# Mutating an antibody Fv against a rhodanese-like protein

How do you bind a surface made mostly of loops, where long charged side chains sit among small hydrophobic patches? A binder has to cover the greasy parts without burying charges unpaired. That was the problem posed by this site on a rhodanese-like domain-containing protein from Methanocella sp. CWC-04.

Target sequence: MYEQKLRSINTNQLRDRLNRKDKPHLLIDVREVEAFDKGHIPGAISLFDPEIMSLAKDMDKNMDIIVYATGTPTHTKMCDDAARRFMDMKFKNVWSFEEGLEGWINAGNRVDRSERRMT

Starting Fv: VH: EVKLEESGGGLVQPGGSMKLSCVASGFGFILYAINWVRQSPEKGLEWVAEIQFGVRKIVTYYAESVKGRFTISSDKSKRSVYLQMNNLRAEDTGIYFCSLTNKFYNYWGQGTLVTVSS VL: QAVVTQESALTTSPGETVTLTCRSSTGAVTDDHLANWVQEKPDHLFTGLIGGTAFRNPGVPARFSGSLIGDKAALTITGAQTDDEAIYFCALDYGNIWVFGGGTKLTVL

Co-folded model of the target and the binder:
């Protein structure tokens, strides 16, 4: 049996994926809530990394999950570990966006700071 | 499969109270919202209240026409959302639906009739 | 307060393409308004069609599509069927409230 390998997605692939209207997804920002409030990728949901196991158990396992953090070497490992926690919780499709918020910004893409509806 | 079932409607006099229930299944609650929406011949569809099940907190919103009189609440263990309606008026008459929403989809129950009449 | 406006009635024929629109009194409709489209059939049977401007509910036929056209949200039925005769409502999310349009009665002759 093939073991499910951790998948990654780069900035261009993420931008294209966010524009798909036939494939719903949850973009998960695993940084602290304060960092999320100062700027995040449009459409991202704040889910602080240490709280994933308790907060994600009631989430829809059939949704595609894309996780990201800041994009530094330290946060790359944390992002991948967060993605593996989603996989361990039986989410069917999980990607790690290792380039993170810094990669997103460096590519010239917009960030959001508005107050959010939770859904 | 997402399923929503409303109950608790009926006939009530002006000034009275009534509590509606919405039992919801087939989805995880986090990152969804449940809305009460009512329909009348005179006003069509009118949004009434929303309860959002956020990652960090539960947030509620109300239409101006019902603030102070209606309260939306939930009991996660019973997979239920409630609408407590106090000080009812004739203009509150309608079919009340619960609707489940997220960023992508919306689902509707079959409705429960509320009649406010002397 | 925001007002959401829809055509009151439209008539089409089987096989034709028809577009219903959803306008906001506050300005252009954007993806942040999370436009929802719902179909009402007798007796008060509501079926969610589209959310988030363009995401089709599971099981909704592909002939239904959602988009932004100009300053409005739009529901397009490509190849209308007689069974599509219904009332179609849109709703827009303004952050702390939802506002429904008055509904479009679609007749298919």
């Amino acid at each position: 049996m093939y073991e499910q390998k951790l998948r990654s997605i780069n900035t261009n692939q993420l931008r294209d994926r966010l524009n798909r209207k036939d494939k719903p997804h949850l973009l998960i920002d695993v940084r602290e809530v304060e960092a999320f409030d100062k700027g995040h990728i449009p459409g991202a949901i704040s889910l602080f990394d240490p709280e994933i196991m308790s907060l994600a158990k009631d989430m829809d396992k059939n949704m595609d999950i894309i996780v990201y953090a800041t994009g530094t070497p330290t946060h790359t490992k944390m992002c991948d570990d967060a993605a593996r926690r989603f996989m361990d919780m039986k989410f069917k499709n999980v990607w790690s966006f290792e380039e993170g918020l810094e990669g997103w910004i460096n590519a010239g893409n917009r960030v959001d700071r508005s107050e959010r509806r939770m859904t | 499969e997402v399923k929503l079932e409303e109950s608790g409607g009926g006939l009530v006099q002006p000034g009275g109270s009534m509590k509606l229930s919405c039992v919801a299944s087939g989805f995880g609650f986090i990152l969804y919202a449940i809305n009460w929406v009512r329909q009348s011949p005179e006003k069509g569809l009118e949004w009434v209240a929303e309860i959002q099940f956020g990652v960090r907190k539960i947030v509620t919103y109300y239409a101006e026409s019902v603030k102070g009189r209606f309260t939306i609440s939930s009991d996660k263990s019973k997979r239920s959302v409630y609408l407590q309606m106090n000080n009812l008026r004739a203009e509150d008459t309608g079919i009340y639906f619960c609707s489940l929403t997220n960023k992508f989809y919306n689902y509707w129950g079959q409705g429960t009739l509320v009649t406010v009449s002397s | 307060q925001a007002v959401v406006t829809q055509e009151s009635a439209l008539t089409t024929s089987p096989g034709e393409t028809v577009t219903l629109t959803c306008r906001s009194s506050t300005g252009a409709v954007t993806d942040d308004h999370l436009a929802n489209w719902v179909q009402e059939k007798p007796d008060h049977l509501f079926t969610g069609l589209i959310g988030g401007t363009a995401f089709r509910n599971p099981g909704v036929p592909a002939r239904f599509s959602g988009s932004l056209i100009g300053d409005k949200a739009a529901l397009t039925i490509t190849g209308a069927q007689t069974d599509d005769e219904a009332i179609y409502f849109c709703a827009l999310d303004y952050g702390n409230i939802w506002v429904f349009g008055g509904g479009t009665k679609l007749t298919v002759l």

All structures and binding effects here were computed, not measured. Numbering runs sequentially along each chain rather than following an antibody scheme. Binder residues are marked heavy or light, and the rest belong to the target. Each trial was compared with the parent, the best design up to that point.

## Trial 1: heavy Y105E

Heavy Y105, in CDR-H3, rested against P24. Replacing it with glutamate sent computed binding sharply down, and the variant could not be placed confidently on the target. Aromatic rings pack well on proline, so a short, charged side chain was probably a poor substitute.

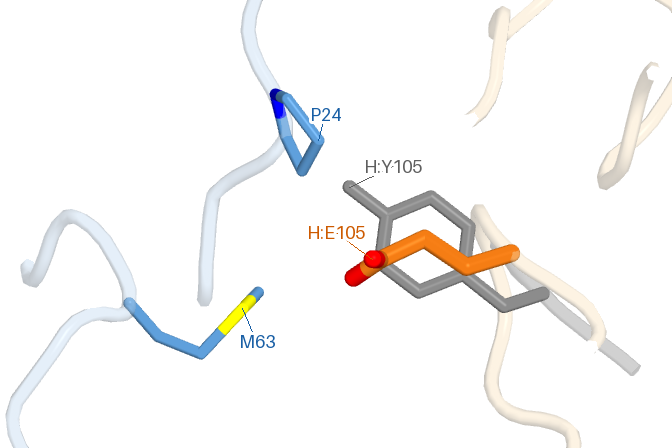
Heavy Y105E near P24 and M63, with the old side chain gray, the new one orange and target residues blue. Only one of the repeated predictions is pictured each time, with dashes for its possible hydrogen bonds; the discussion ignores those that don't recur across predictions.

## Trial 2: light A54W

Light A54, in CDR-L2, touched K21. Tryptophan here was computed to be unfavorable. It still packed on K21, and heavy V59 picked up M118, but the light D31 salt bridge to K21 and the heavy Q52 packing on R117 disappeared. The bulky ring may have disturbed neighboring contacts.

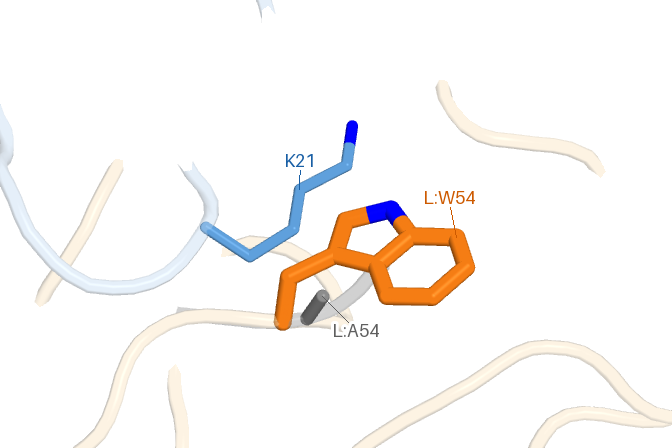
Light A54W beside K21.

## Trial 3: heavy L31M + Y32M

In CDR-H1, heavy L31 packed on I45 and M59, while heavy Y32 only grazed D60. With methionine at both positions, computed binding went down. No reliable pose emerged, so contacts could not explain the drop.

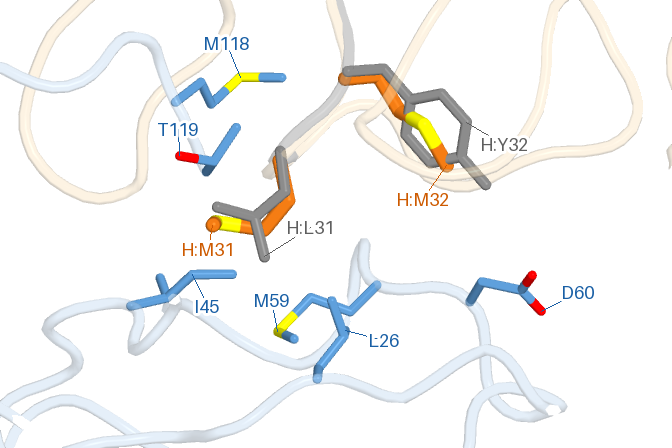
Heavy L31M + Y32M among L26, I45, M59, D60, M118 and T119.

## Trial 4: heavy K103E + light A54D

Heavy K103, in CDR-H3, hydrogen-bonded to the G43 backbone, and light A54 lay against K21. Making both acidic lowered computed binding and left the pose uncertain. Glutamate cannot donate a hydrogen bond as lysine does, which may have mattered, though either mutation could have been responsible.

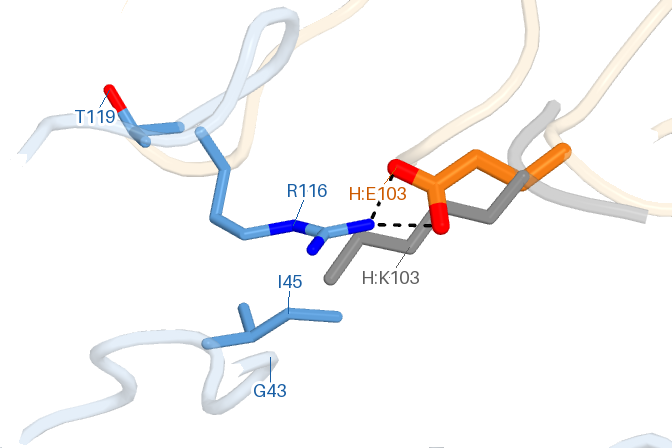
Heavy K103E with G43, I45, R116 and T119.

## Trial 5: heavy G54T + F104L

Heavy G54, in CDR-H2, had no consistent target contact, whereas heavy F104, in CDR-H3, covered P24, H25 and M63. The pair was computed to be strongly unfavorable, with no dependable pose. Leucine may have covered that patch less well than a flat ring, or threonine may have strained a loop that relied on glycine.

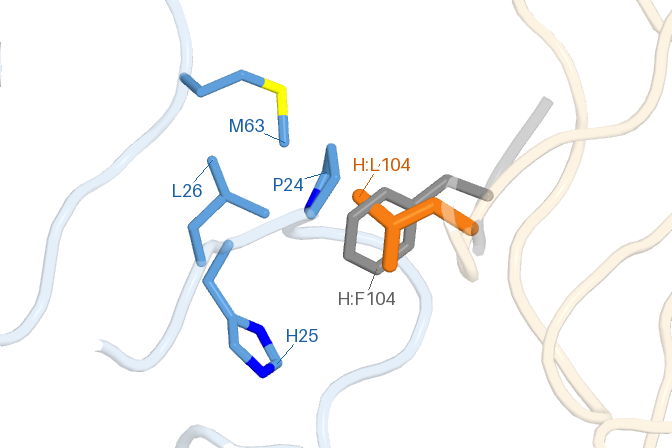
Heavy F104L near P24, H25, L26 and M63.

## Trial 6: heavy L31I + F104V

These mutations put beta-branched residues where heavy L31 met I45 and M59 and heavy F104 met P24, H25 and M63. Computed binding went far down, and the binder's placement was unresolved. Loss of the heavy F104 ring, shared with trial 5, was a plausible cause, but it was never tested alone.

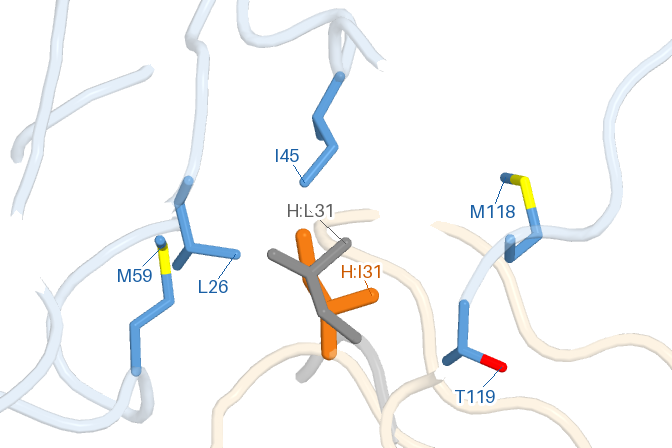
Heavy L31I, laid onto the parent's pose, with L26, I45, M59, M118 and T119.

## Trial 7: heavy R56F + light D93I

Heavy R56, in CDR-H2, packed on V33. Light D93, in CDR-L3, lay against R117 and formed a salt bridge with it. Together the two hydrophobic replacements were computed to be very unfavorable, and no trustworthy pose was found. Isoleucine could not supply that ion pair, a possible cost that obscured any effect of the phenylalanine.

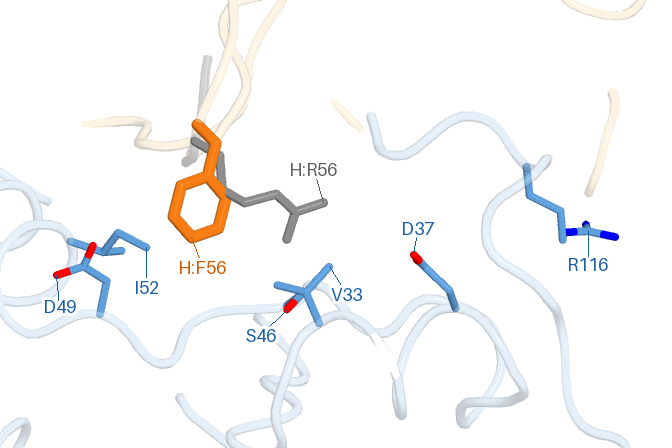
Heavy R56F with V33, D37, S46, D49, I52 and R116.

## Trial 8: heavy G54I + N102L + K103H

Neither heavy G54 nor heavy N102 touched the target steadily, while heavy K103 bonded to the G43 backbone. Computed binding dropped steeply, again without a settled pose. Histidine may have been too short for that bond, and the other mutations may have altered loop shapes.

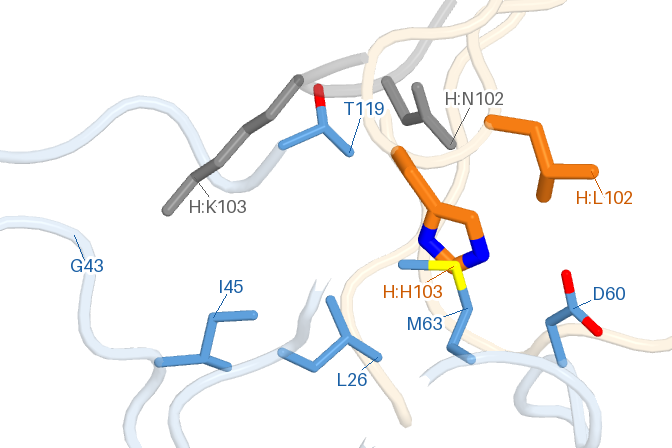
Heavy K103H + N102L, laid onto the parent's pose, near L26, G43, I45, D60, M63 and T119.

## Trial 9: heavy L31V + light F55G + G95D

Heavy L31 sat on I45 and M59, light F55 in CDR-L2 packed on K21 and P24, and light G95 in CDR-L3 bonded to R117 through its backbone. Computed binding went up, and this variant became the parent.

Heavy V31 kept I45 and traded M59 for M118 and T119. Light G55 made a backbone-to-backbone hydrogen bond with K21, while light D95 found no steady partner. Light A54 gained D22, and light D31 went from a salt bridge with K21 to packing on it. Smaller side chains may have let the loops settle closer, but no single mutation could be credited.

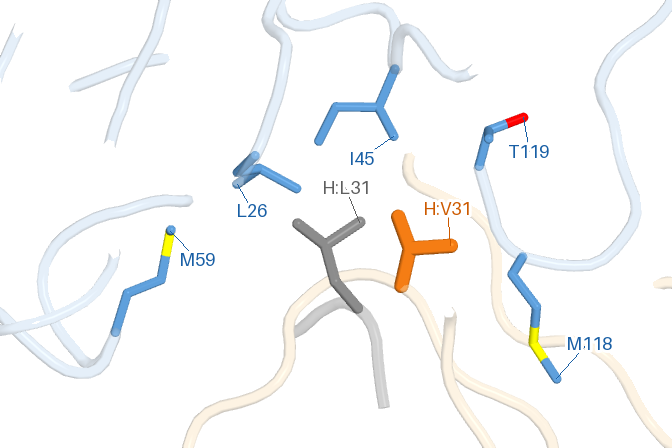
Heavy L31V with L26, I45, M59, M118 and T119.

## Trial 10: heavy R56Y

In the new parent, heavy R56 touched V33, hydrogen-bonded to the side chain and backbone of S46, and formed a salt bridge with E51. Tyrosine was computed to be favorable and was carried forward.

Heavy Y56 packed on V33, S46, L47, E51 and L55 and hydrogen-bonded to E51 and the F48 backbone. Elsewhere, heavy G28 gained a backbone bond to D60, light N96 bonded to the R116 backbone, and heavy V55 lost L47. A ring with a polar tip apparently suited this mixed patch, covering hydrophobic surface while still engaging E51.

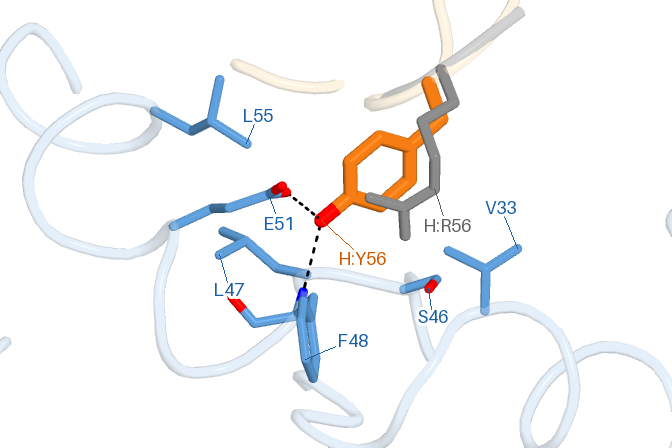
Heavy R56Y among V33, S46, L47, F48, E51 and L55.

## Trial 11: heavy G28S

Heavy G28, in CDR-H1, made that backbone-to-backbone bond with D60. Serine drove computed binding far down. It packed on D58 and M59 instead, while heavy E50 lost its salt bridge to R117 and heavy K57 and V59 lost M118. These scattered losses suggested a shifted pose, although the contacts did not show why serine would cause one.

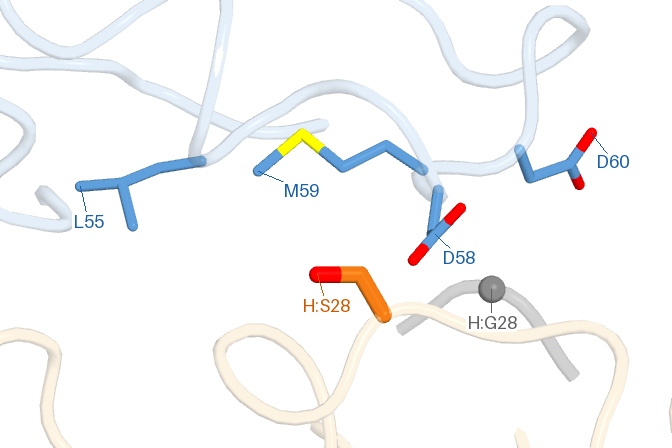
Heavy G28S near L55, D58, M59 and D60.

## Trial 12: heavy I30E + Y32F + light D31S

Heavy I30 packed on L55 and M59, heavy Y32 brushed T119, and light D31, in CDR-L1, touched K21. The combination was computed to be highly unfavorable and gave no credible pose. A carboxylate against two hydrophobic residues was one likely cost, though its effect was not isolated.

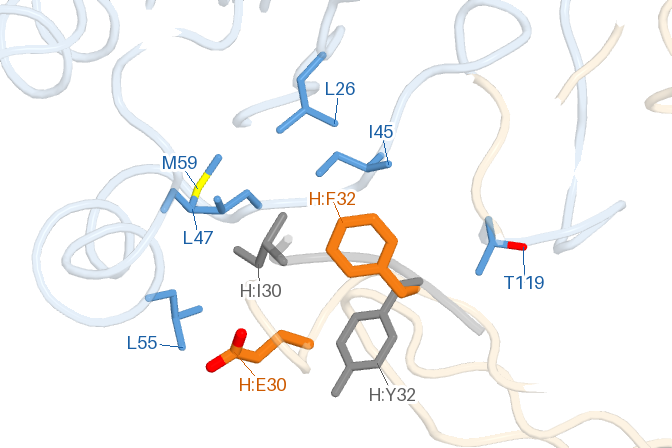
Heavy I30E + Y32F, laid onto the parent's pose, with L26, I45, L47, L55, M59 and T119.

## Trial 13: heavy Y32L + G54F + light D93W

Heavy Y32 and G54 made only glancing contact with T119 and M118, respectively, while light D93 held its salt bridge to R117. Down went computed binding, by a wide margin, and the pose was indeterminate. Removing that acid and replacing that glycine had both accompanied large drops before, so either might have contributed.

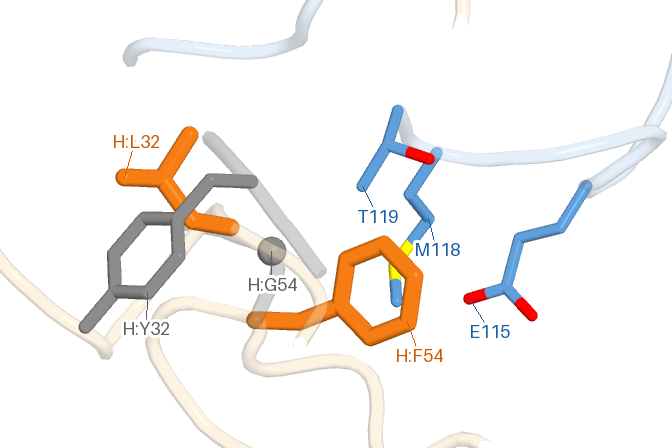
Heavy G54F + Y32L, laid onto the parent's pose, near E115, M118 and T119.

## Trial 14: heavy G28K + A33T

Heavy G28 still bonded to the D60 backbone, and heavy A33, also in CDR-H1, scarcely reached R117 and T119. Computed binding rose, and both mutations were kept.

Heavy K28 packed on M59 and D60, and heavy T33 hydrogen-bonded to T119. Heavy K103 gained packing on T119 and light D32 a salt bridge to R110, while light N96 lost its hydrogen bonds to R116 and R117. Glycine was evidently not essential at heavy 28. Lysine's reach beside acidic D60 may have suited the spot better than serine, or the new threonine bond may have supplied the gain.

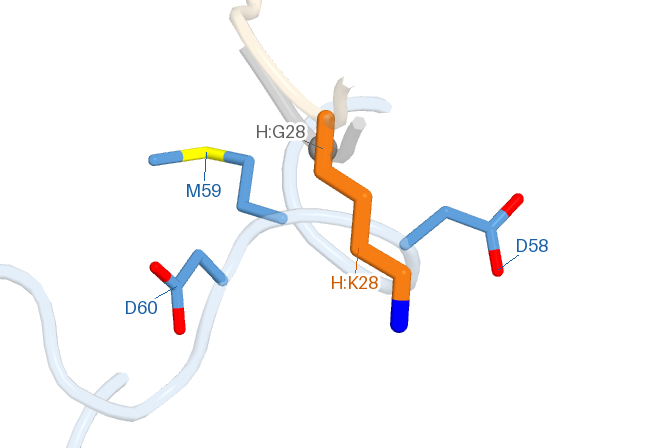
Heavy G28K beside D58, M59 and D60.

## The resulting design

The best design came from trial 14 and carried heavy G28K + L31V + A33T + R56Y and light F55G + G95D. Its computed binding was far above that of the start, with a confidently predicted interface.

Final Fv: VH: EVKLEESGGGLVQPGGSMKLSCVASGFKFIVYTINWVRQSPEKGLEWVAEIQFGVYKIVTYYAESVKGRFTISSDKSKRSVYLQMNNLRAEDTGIYFCSLTNKFYNYWGQGTLVTVSS VL: QAVVTQESALTTSPGETVTLTCRSSTGAVTDDHLANWVQEKPDHLFTGLIGGTAGRNPGVPARFSGSLIGDKAALTITGAQTDDEAIYFCALDYDNIWVFGGGTKLTVL

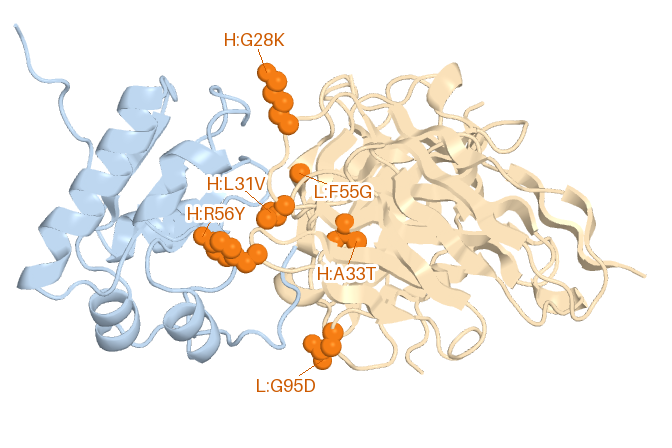
The final complex, with the target pale blue, the binder pale orange and side chains differing from the start as orange spheres.

## What this target wants from a binder

The predictions favored aromatic rings in two places: heavy Y56 on the mixed patch around L47 and E51, and heavy F104 and Y105 around P24. Both tyrosines were supported by single mutations.

The target's basic residues were met by acids, with heavy E50 and light D93 pairing with R117, light D32 with R110 and R116, and light D95, in the final model, with R116. Aliphatic heavy I30 and V31 covered M59 and I45. The favored design also had heavy K28 beside D60, a hydroxyl at heavy 33 for T119, and small residues at light 54 and 55 against K21.

The predictions argued against glutamate at heavy 105, serine at heavy 28 and tryptophan at light 54. Replacing heavy Y32, G54, K103 or F104, or light D93, always came with lower computed binding, but only in combinations, so those warnings were less certain.